# Reading a Minibinder Interface: A Self-Test on an MIR Domain

The surface covered here is mostly loop. One glycine-rich loop supplies much of it, two further loops lie alongside, and a pair of strand residues adds a histidine and a phenylalanine. The target is an MIR domain-containing protein from Mortierella, and the binder is a 63-residue minibinder. Every structure and every outcome below is a model's computation; none has been measured in a laboratory.

Target sequence: MPFPVFNHTNNDNLVHIGSKICLRHLGTGNYVRSTQRNYEGGSGQQIVMAVSNQAEHEDWWQVIAPSDQDIPHGNRVPYGSRIRLYHMATSKWLHSHQVKSPSSGQNEVSAFGNENTSDNNDIWIVEKDDGSSRDWDANDKFLLRHVGTGAYLHSHDTQFENDKEVTTFSGDRNDSDNLFGTRFG

Starting binder: VKLRDQFSPEQKANLEAYKEALRAQGIDVDSEEKDAQLAQFAQARQGKPPTPELLEVAIRILQ

On the target, the glycine-rich loop runs from Asn38 to Gln46, the second loop includes His97, Gln98 and Val99, and the third includes Thr117, Ser118 and Asp119. His95 and Phe112 are the strand residues. The binder meets this surface with helices 2 and 3. Helix 2 contributes Glu33, Gln37, Gln40, Phe41 and Arg45; helix 3 contributes Val57, Arg60 and Ile61. Each design below makes one change to the baseline, the best design so far. Try to guess each result before reading it.

## 1. Arg45 to His

The baseline is the starting binder. What happens when Arg45, on helix 2, becomes histidine?

Result: Predicted affinity increases by a large margin, and this design becomes the baseline. Arg45 packs against target Gly41 and its side chain hydrogen-bonds to the backbone of Gly42; His45 does both as well. The gain is therefore not explained at the site itself. Nearby, binder Gln40 now touches Phe112 and Val57 reaches Gly42, while Gln40 loses its packing on Gly44 and Phe41 its packing on Ser43. Perhaps the smaller histidine suits this tight glycine loop better.

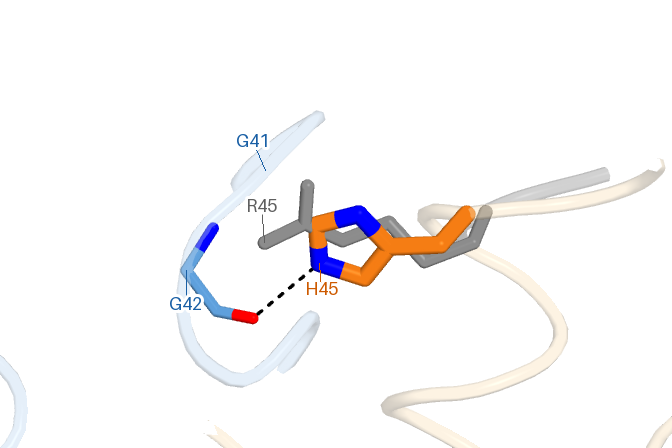
Arg45 to His beside target Gly41 and Gly42, with the old side chain gray, the new one orange and the target's residues blue. Here and below, any dashes link polar atoms that lie close in one sampled model; the discussion ignores those that don't recur across predictions.

## 2. Arg60 to Ala

Arg60 is on helix 3. How does the baseline with His45 respond when this long, charged side chain is cut back to alanine?

Result: The design is a better predicted binder, and the change is kept. Arg60 packs on target Gln98, Val99 and Lys100, with its positive charge close to that of Lys100. Ala60 still packs on Gln98 and Val99. The likely benefit is relief from the repulsion between like charges. Binder Ala44 also picks up a contact with Gly41.

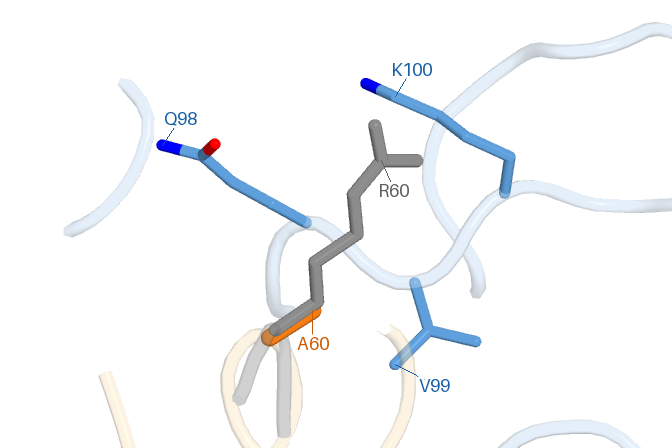
Arg60 to Ala beside target Gln98, Val99 and Lys100.

## 3. Gln37 to Ile

The baseline now carries His45 and Ala60. Does a greasy isoleucine serve better than glutamine at position 37 of helix 2?

Result: The design is much less likely to bind, by the model, and the baseline stands. Both Gln37 and Ile37 pack on target Phe112, so the direct contact survives. Binder Glu33, however, loses its own contact with Phe112, and this disturbance may be part of the cost. A new backbone-to-backbone hydrogen bond between Ala60 and target Gln98 does not make up for it.

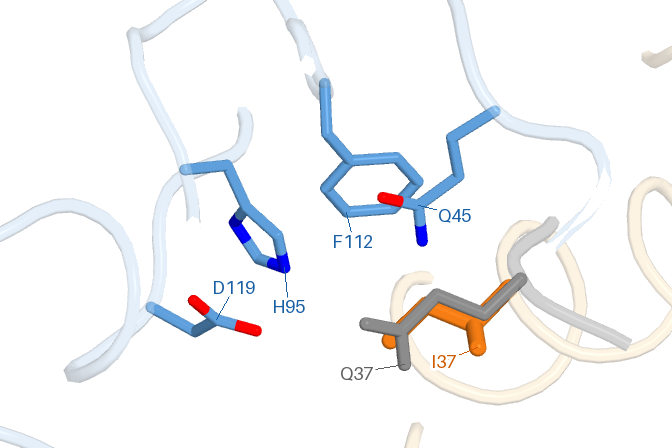
Gln37 to Ile beside target Gln45, His95, Phe112 and Asp119.

## 4. Gln40 to Asp

Still on helix 2, what if Gln40 is exchanged for the shorter, negatively charged aspartate?

Result: Predicted affinity decreases sharply, so the change is dropped. Gln40 packs on target Gln45 and Phe112; Asp40 keeps only Phe112. Binder Glu33 also loses its contacts with Phe112 and Thr117. Gln37 gains a hydrogen bond to Asp119, and Ala60 a backbone one with Gln98, without rescuing the design. A charged group probably suits this spot less well than a neutral amide.

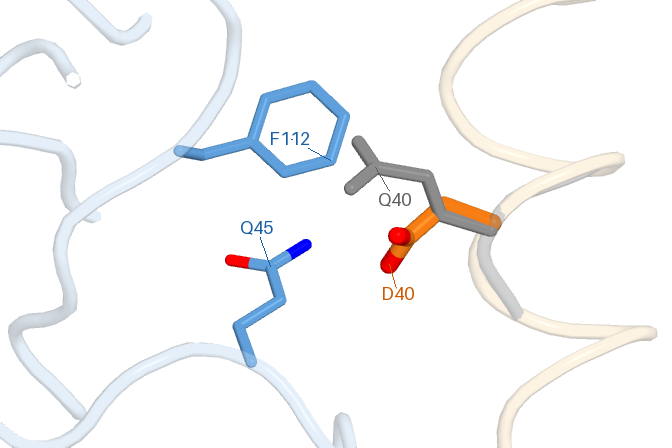
Gln40 to Asp beside target Gln45 and Phe112, with the old binder laid onto the new pose.

## 5. Ala60 to Gly

Position 60 has already gone from arginine to alanine. What does removing the last side-chain carbon do?

Result: Predicted affinity is about unchanged, and the baseline keeps Ala60. Alanine's packing on target Gln98 and Val99 gives way to a backbone-to-backbone hydrogen bond between Gly60 and Gln98. One contact may roughly offset the other.

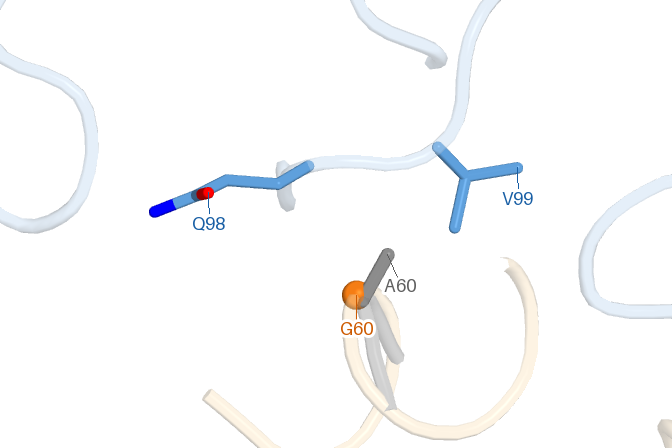
Ala60 to Gly beside target Gln98 and Val99.

## 6. Glu33 to Gly

Glu33 sits on helix 2. Is the baseline helped or harmed when its whole side chain is removed?

Result: This is a poorer predicted binder, and Glu33 stays. Glu33 packs on target Phe112, Thr117 and Asp119, although its negative charge lies close to that of Asp119. Gly33 escapes that clash of charges but keeps only a marginal contact with Phe112. The lost packing seems to matter more than the relief.

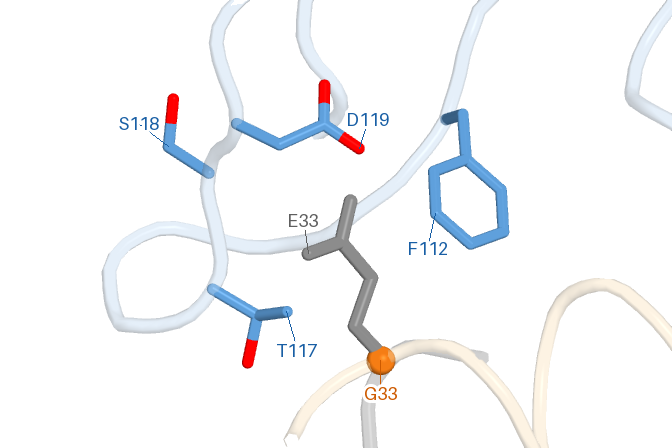
Glu33 to Gly beside target Phe112, Thr117, Ser118 and Asp119.

## 7. Gln40 to Glu

Glutamate is close to glutamine in size but carries a negative charge. Can it replace Gln40 in the baseline?

Result: The design is less likely to bind, by the model, and is set aside. Glu40 still packs on target Gln45 but loses Phe112, and binder Ala44 loses Gly41. Gln37 gains a hydrogen bond to Asp119. As size hardly changes, the added charge is the likelier problem, in line with the result for aspartate.

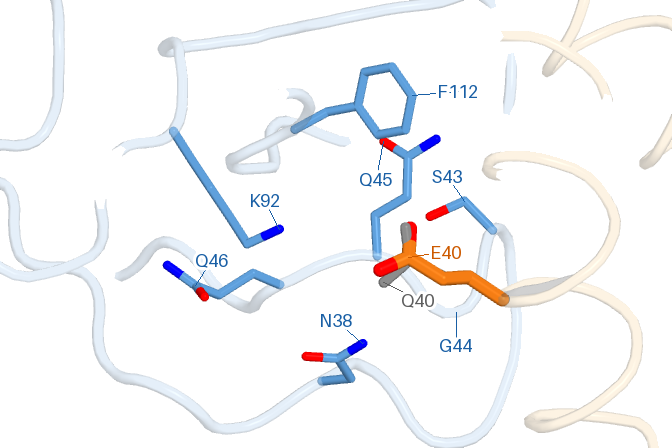
Gln40 to Glu beside target residues including Ser43, Gly44, Gln45, Lys92 and Phe112.

## 8. Ala44 to Tyr

Ala44 lies on helix 2. Would a large aromatic ring here find more of the target to hold?

Result: Predicted affinity falls a long way, and Ala44 is retained. Alanine packs on target Gly41. With Tyr44 the model cannot place the binder reliably, so its contacts cannot be read. The ring may simply be too bulky for the space beside the glycine loop.

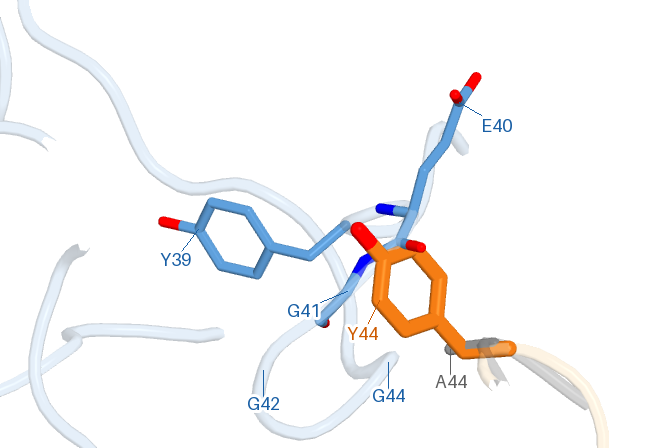
Ala44 to Tyr beside target Tyr39, Glu40, Gly41, Gly42 and Gly44, with the variant laid onto the earlier design's pose.

## 9. Gln37 to Tyr

Tyrosine offers both an aromatic ring and a polar group. How does it do in place of Gln37?

Result: It makes a far poorer predicted binder, and the baseline is unchanged. Tyr37 keeps target Phe112 and adds packing on His95 and a hydrogen bond to Asp119. Elsewhere, binder Glu33 loses Phe112 and Thr117, and Ala44 loses Gly41. As with isoleucine, the new side chain may cost more by disturbing its neighbors than it earns itself.

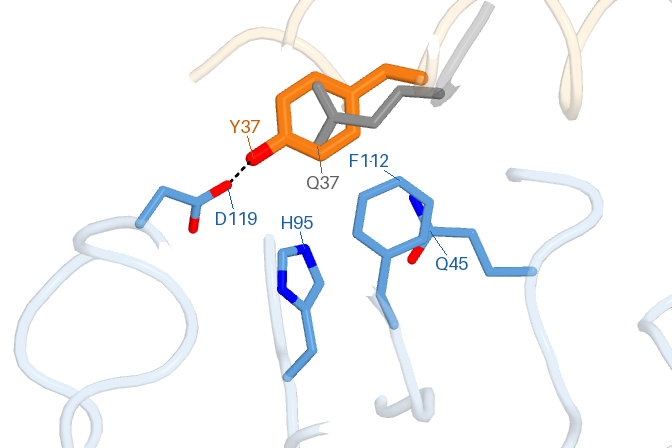
Gln37 to Tyr beside target Gln45, His95, Phe112 and Asp119.

## 10. Ala60 to His

What if position 60, now alanine, receives a mid-sized polar ring?

Result: Predicted affinity decreases, and Ala60 remains. His60 still packs on target Gln98 but loses Val99. A larger polar side chain appears to sit less comfortably against this patch than a small nonpolar one.

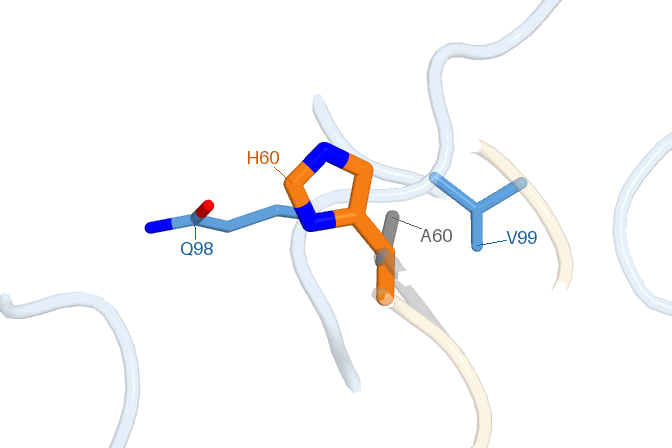
Ala60 to His beside target Gln98 and Val99.

## 11. Ala44 to Gly

Tyrosine makes position 44 larger; glycine makes it smaller. What does the smaller residue do?

Result: The design is far less likely to bind, by the model, so the baseline holds. Gly44 trades side-chain packing on target Gly41 for a backbone-to-backbone hydrogen bond with it, and binder Phe41 gains Ser43. These contacts do not explain so large a drop, though the lost methyl group may contribute.

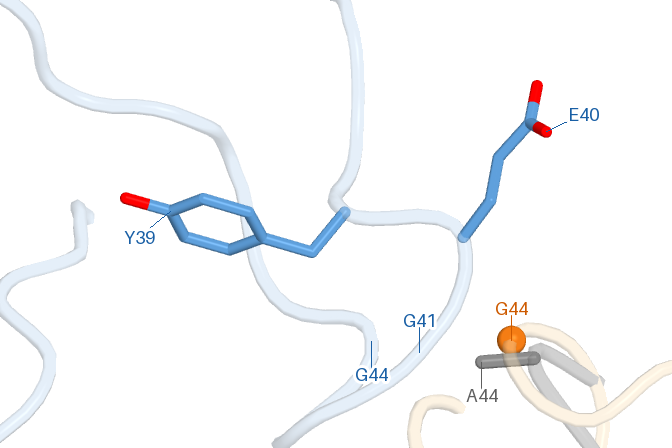
Ala44 to Gly beside target Tyr39, Glu40, Gly41 and Gly44.

## 12. Ile61 to Phe

Ile61 is on helix 3. Does a bigger, aromatic side chain improve on it?

Result: No; this is a much poorer predicted binder, and Ile61 stays. Isoleucine packs on target Ser43 and Val99. Phe61 reaches Ser43, Gln45, His95, His97 and Phe112, but the whole binder shifts. Glu33 and Gln37 both lose Phe112, while gaining hydrogen bonds to the backbone of Asn120 and to Asp119 respectively. The larger ring probably cannot fit without moving the binder.

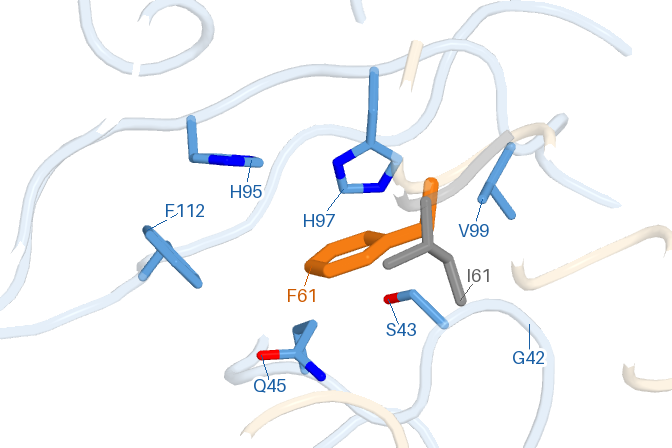
Ile61 to Phe beside target Gly42, Ser43, Gln45, His95, His97, Val99 and Phe112.

## 13. Glu33 to Met

Methionine is long like glutamate, but uncharged. What happens when it takes position 33 in the baseline?

Result: Predicted affinity increases, and Met33 joins His45 and Ala60 in the baseline. Met33 keeps the packing on target Phe112, Thr117 and Asp119 and adds Ser118. It presumably gains by keeping the reach of glutamate without setting a negative charge beside Asp119.

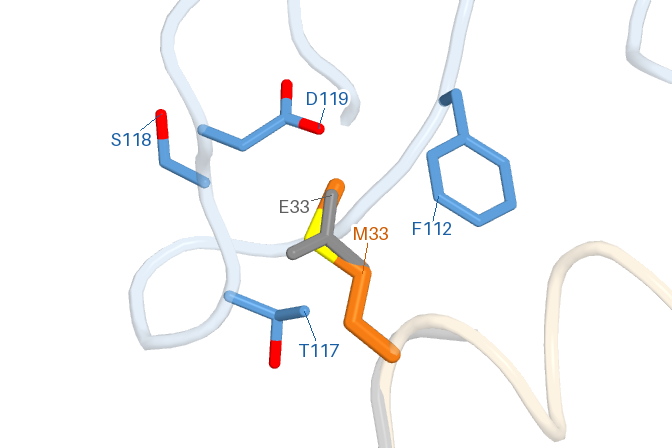
Glu33 to Met beside target Phe112, Thr117, Ser118 and Asp119.

## 14. Val57 to Ser

Val57 is on helix 3. Can a small polar serine stand in for it?

Result: The model expects much weaker binding, and the change is rejected. Valine packs on target Gly42 and Val99, whereas Ser57 only grazes Val99. New contacts from binder Phe41 to Gly42 and Ser43 do not compensate. Serine is smaller and more polar, so it likely offers too little greasy surface.

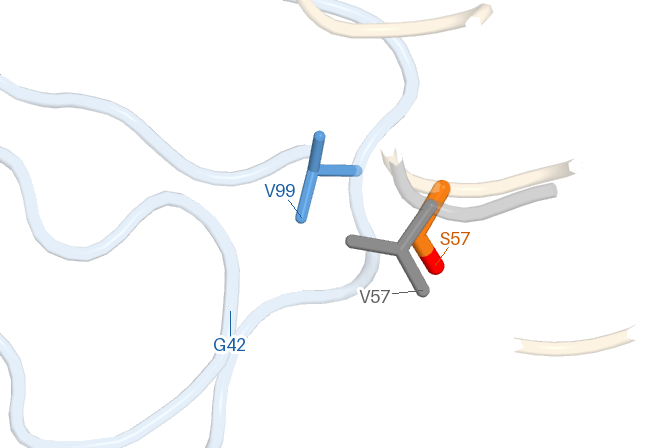
Val57 to Ser beside target Gly42 and Val99.

## 15. Val57 to Phe

If serine is the small option at position 57, how does the large, nonpolar phenylalanine fare?

Result: Predicted affinity drops steeply again, and Val57 is kept. Phe57 still packs on target Gly42 and Val99, and Ala60 gains a backbone hydrogen bond with Gln98. But binder Met33 loses Ser118 and Ala44 loses Gly41. The extra bulk may push neighboring contacts out of place.

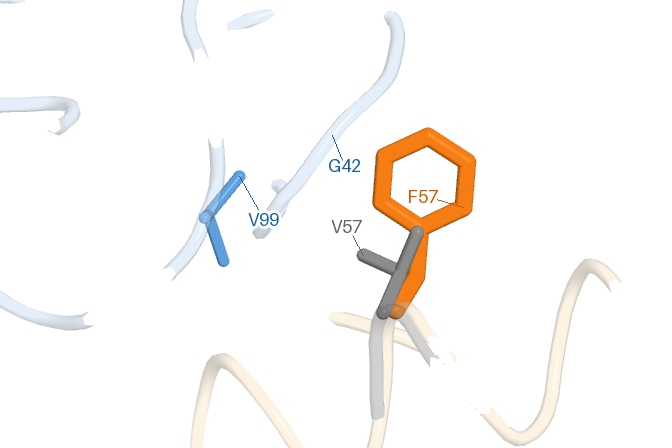
Val57 to Phe beside target Gly42 and Val99.

## What this target wants from a binder

The overall best design carries His45, Ala60 and Met33, and its predicted affinity is far higher than that of the starting binder.

Final binder: VKLRDQFSPEQKANLEAYKEALRAQGIDVDSEMKDAQLAQFAQAHQGKPPTPELLEVAIAILQ

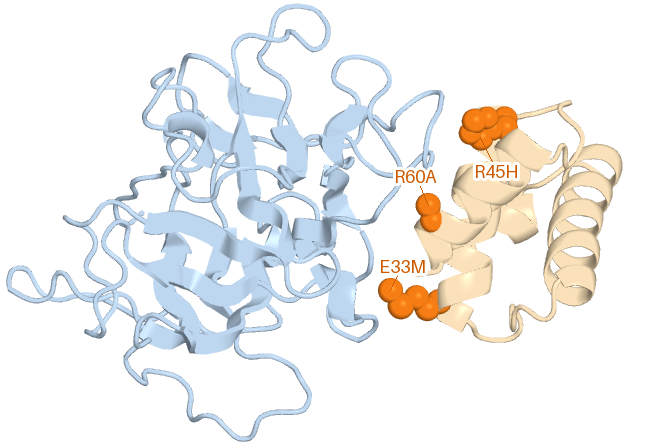
The whole final complex, with the target pale blue, the binder pale orange and the side chains that differ from the start shown as orange spheres.

The predictions favor a close fit over sheer contact. Beside the glycine loop, position 44 wants alanine: both glycine and tyrosine fare far worse. Position 45 does better with histidine than arginine, the only two residues compared there, and either can bond to the backbone of Gly42.

Against Phe112 and the loop from Thr117 to Asp119, position 33 wants a long, uncharged side chain that packs without repelling Asp119. Positions 37 and 40 favor glutamine. Negative charge at 40 is predicted to hurt, while at 37 both a greasy and an aromatic replacement fail, for reasons the contacts only partly show.

Around Val99, position 57 wants valine, neither smaller and polar nor larger and aromatic. Position 61 prefers isoleucine to phenylalanine. Position 60 wants something small: alanine and glycine are about equal, while histidine and arginine are both predicted to be poorer than alanine.

What to avoid, then, is like charge near Asp119 or Lys100, and bulky rings at positions 37, 44, 57 and 61. Several of those rings keep or add contacts of their own and are still predicted to bind much less well, so a new contact is worth little if it disturbs the rest of the interface.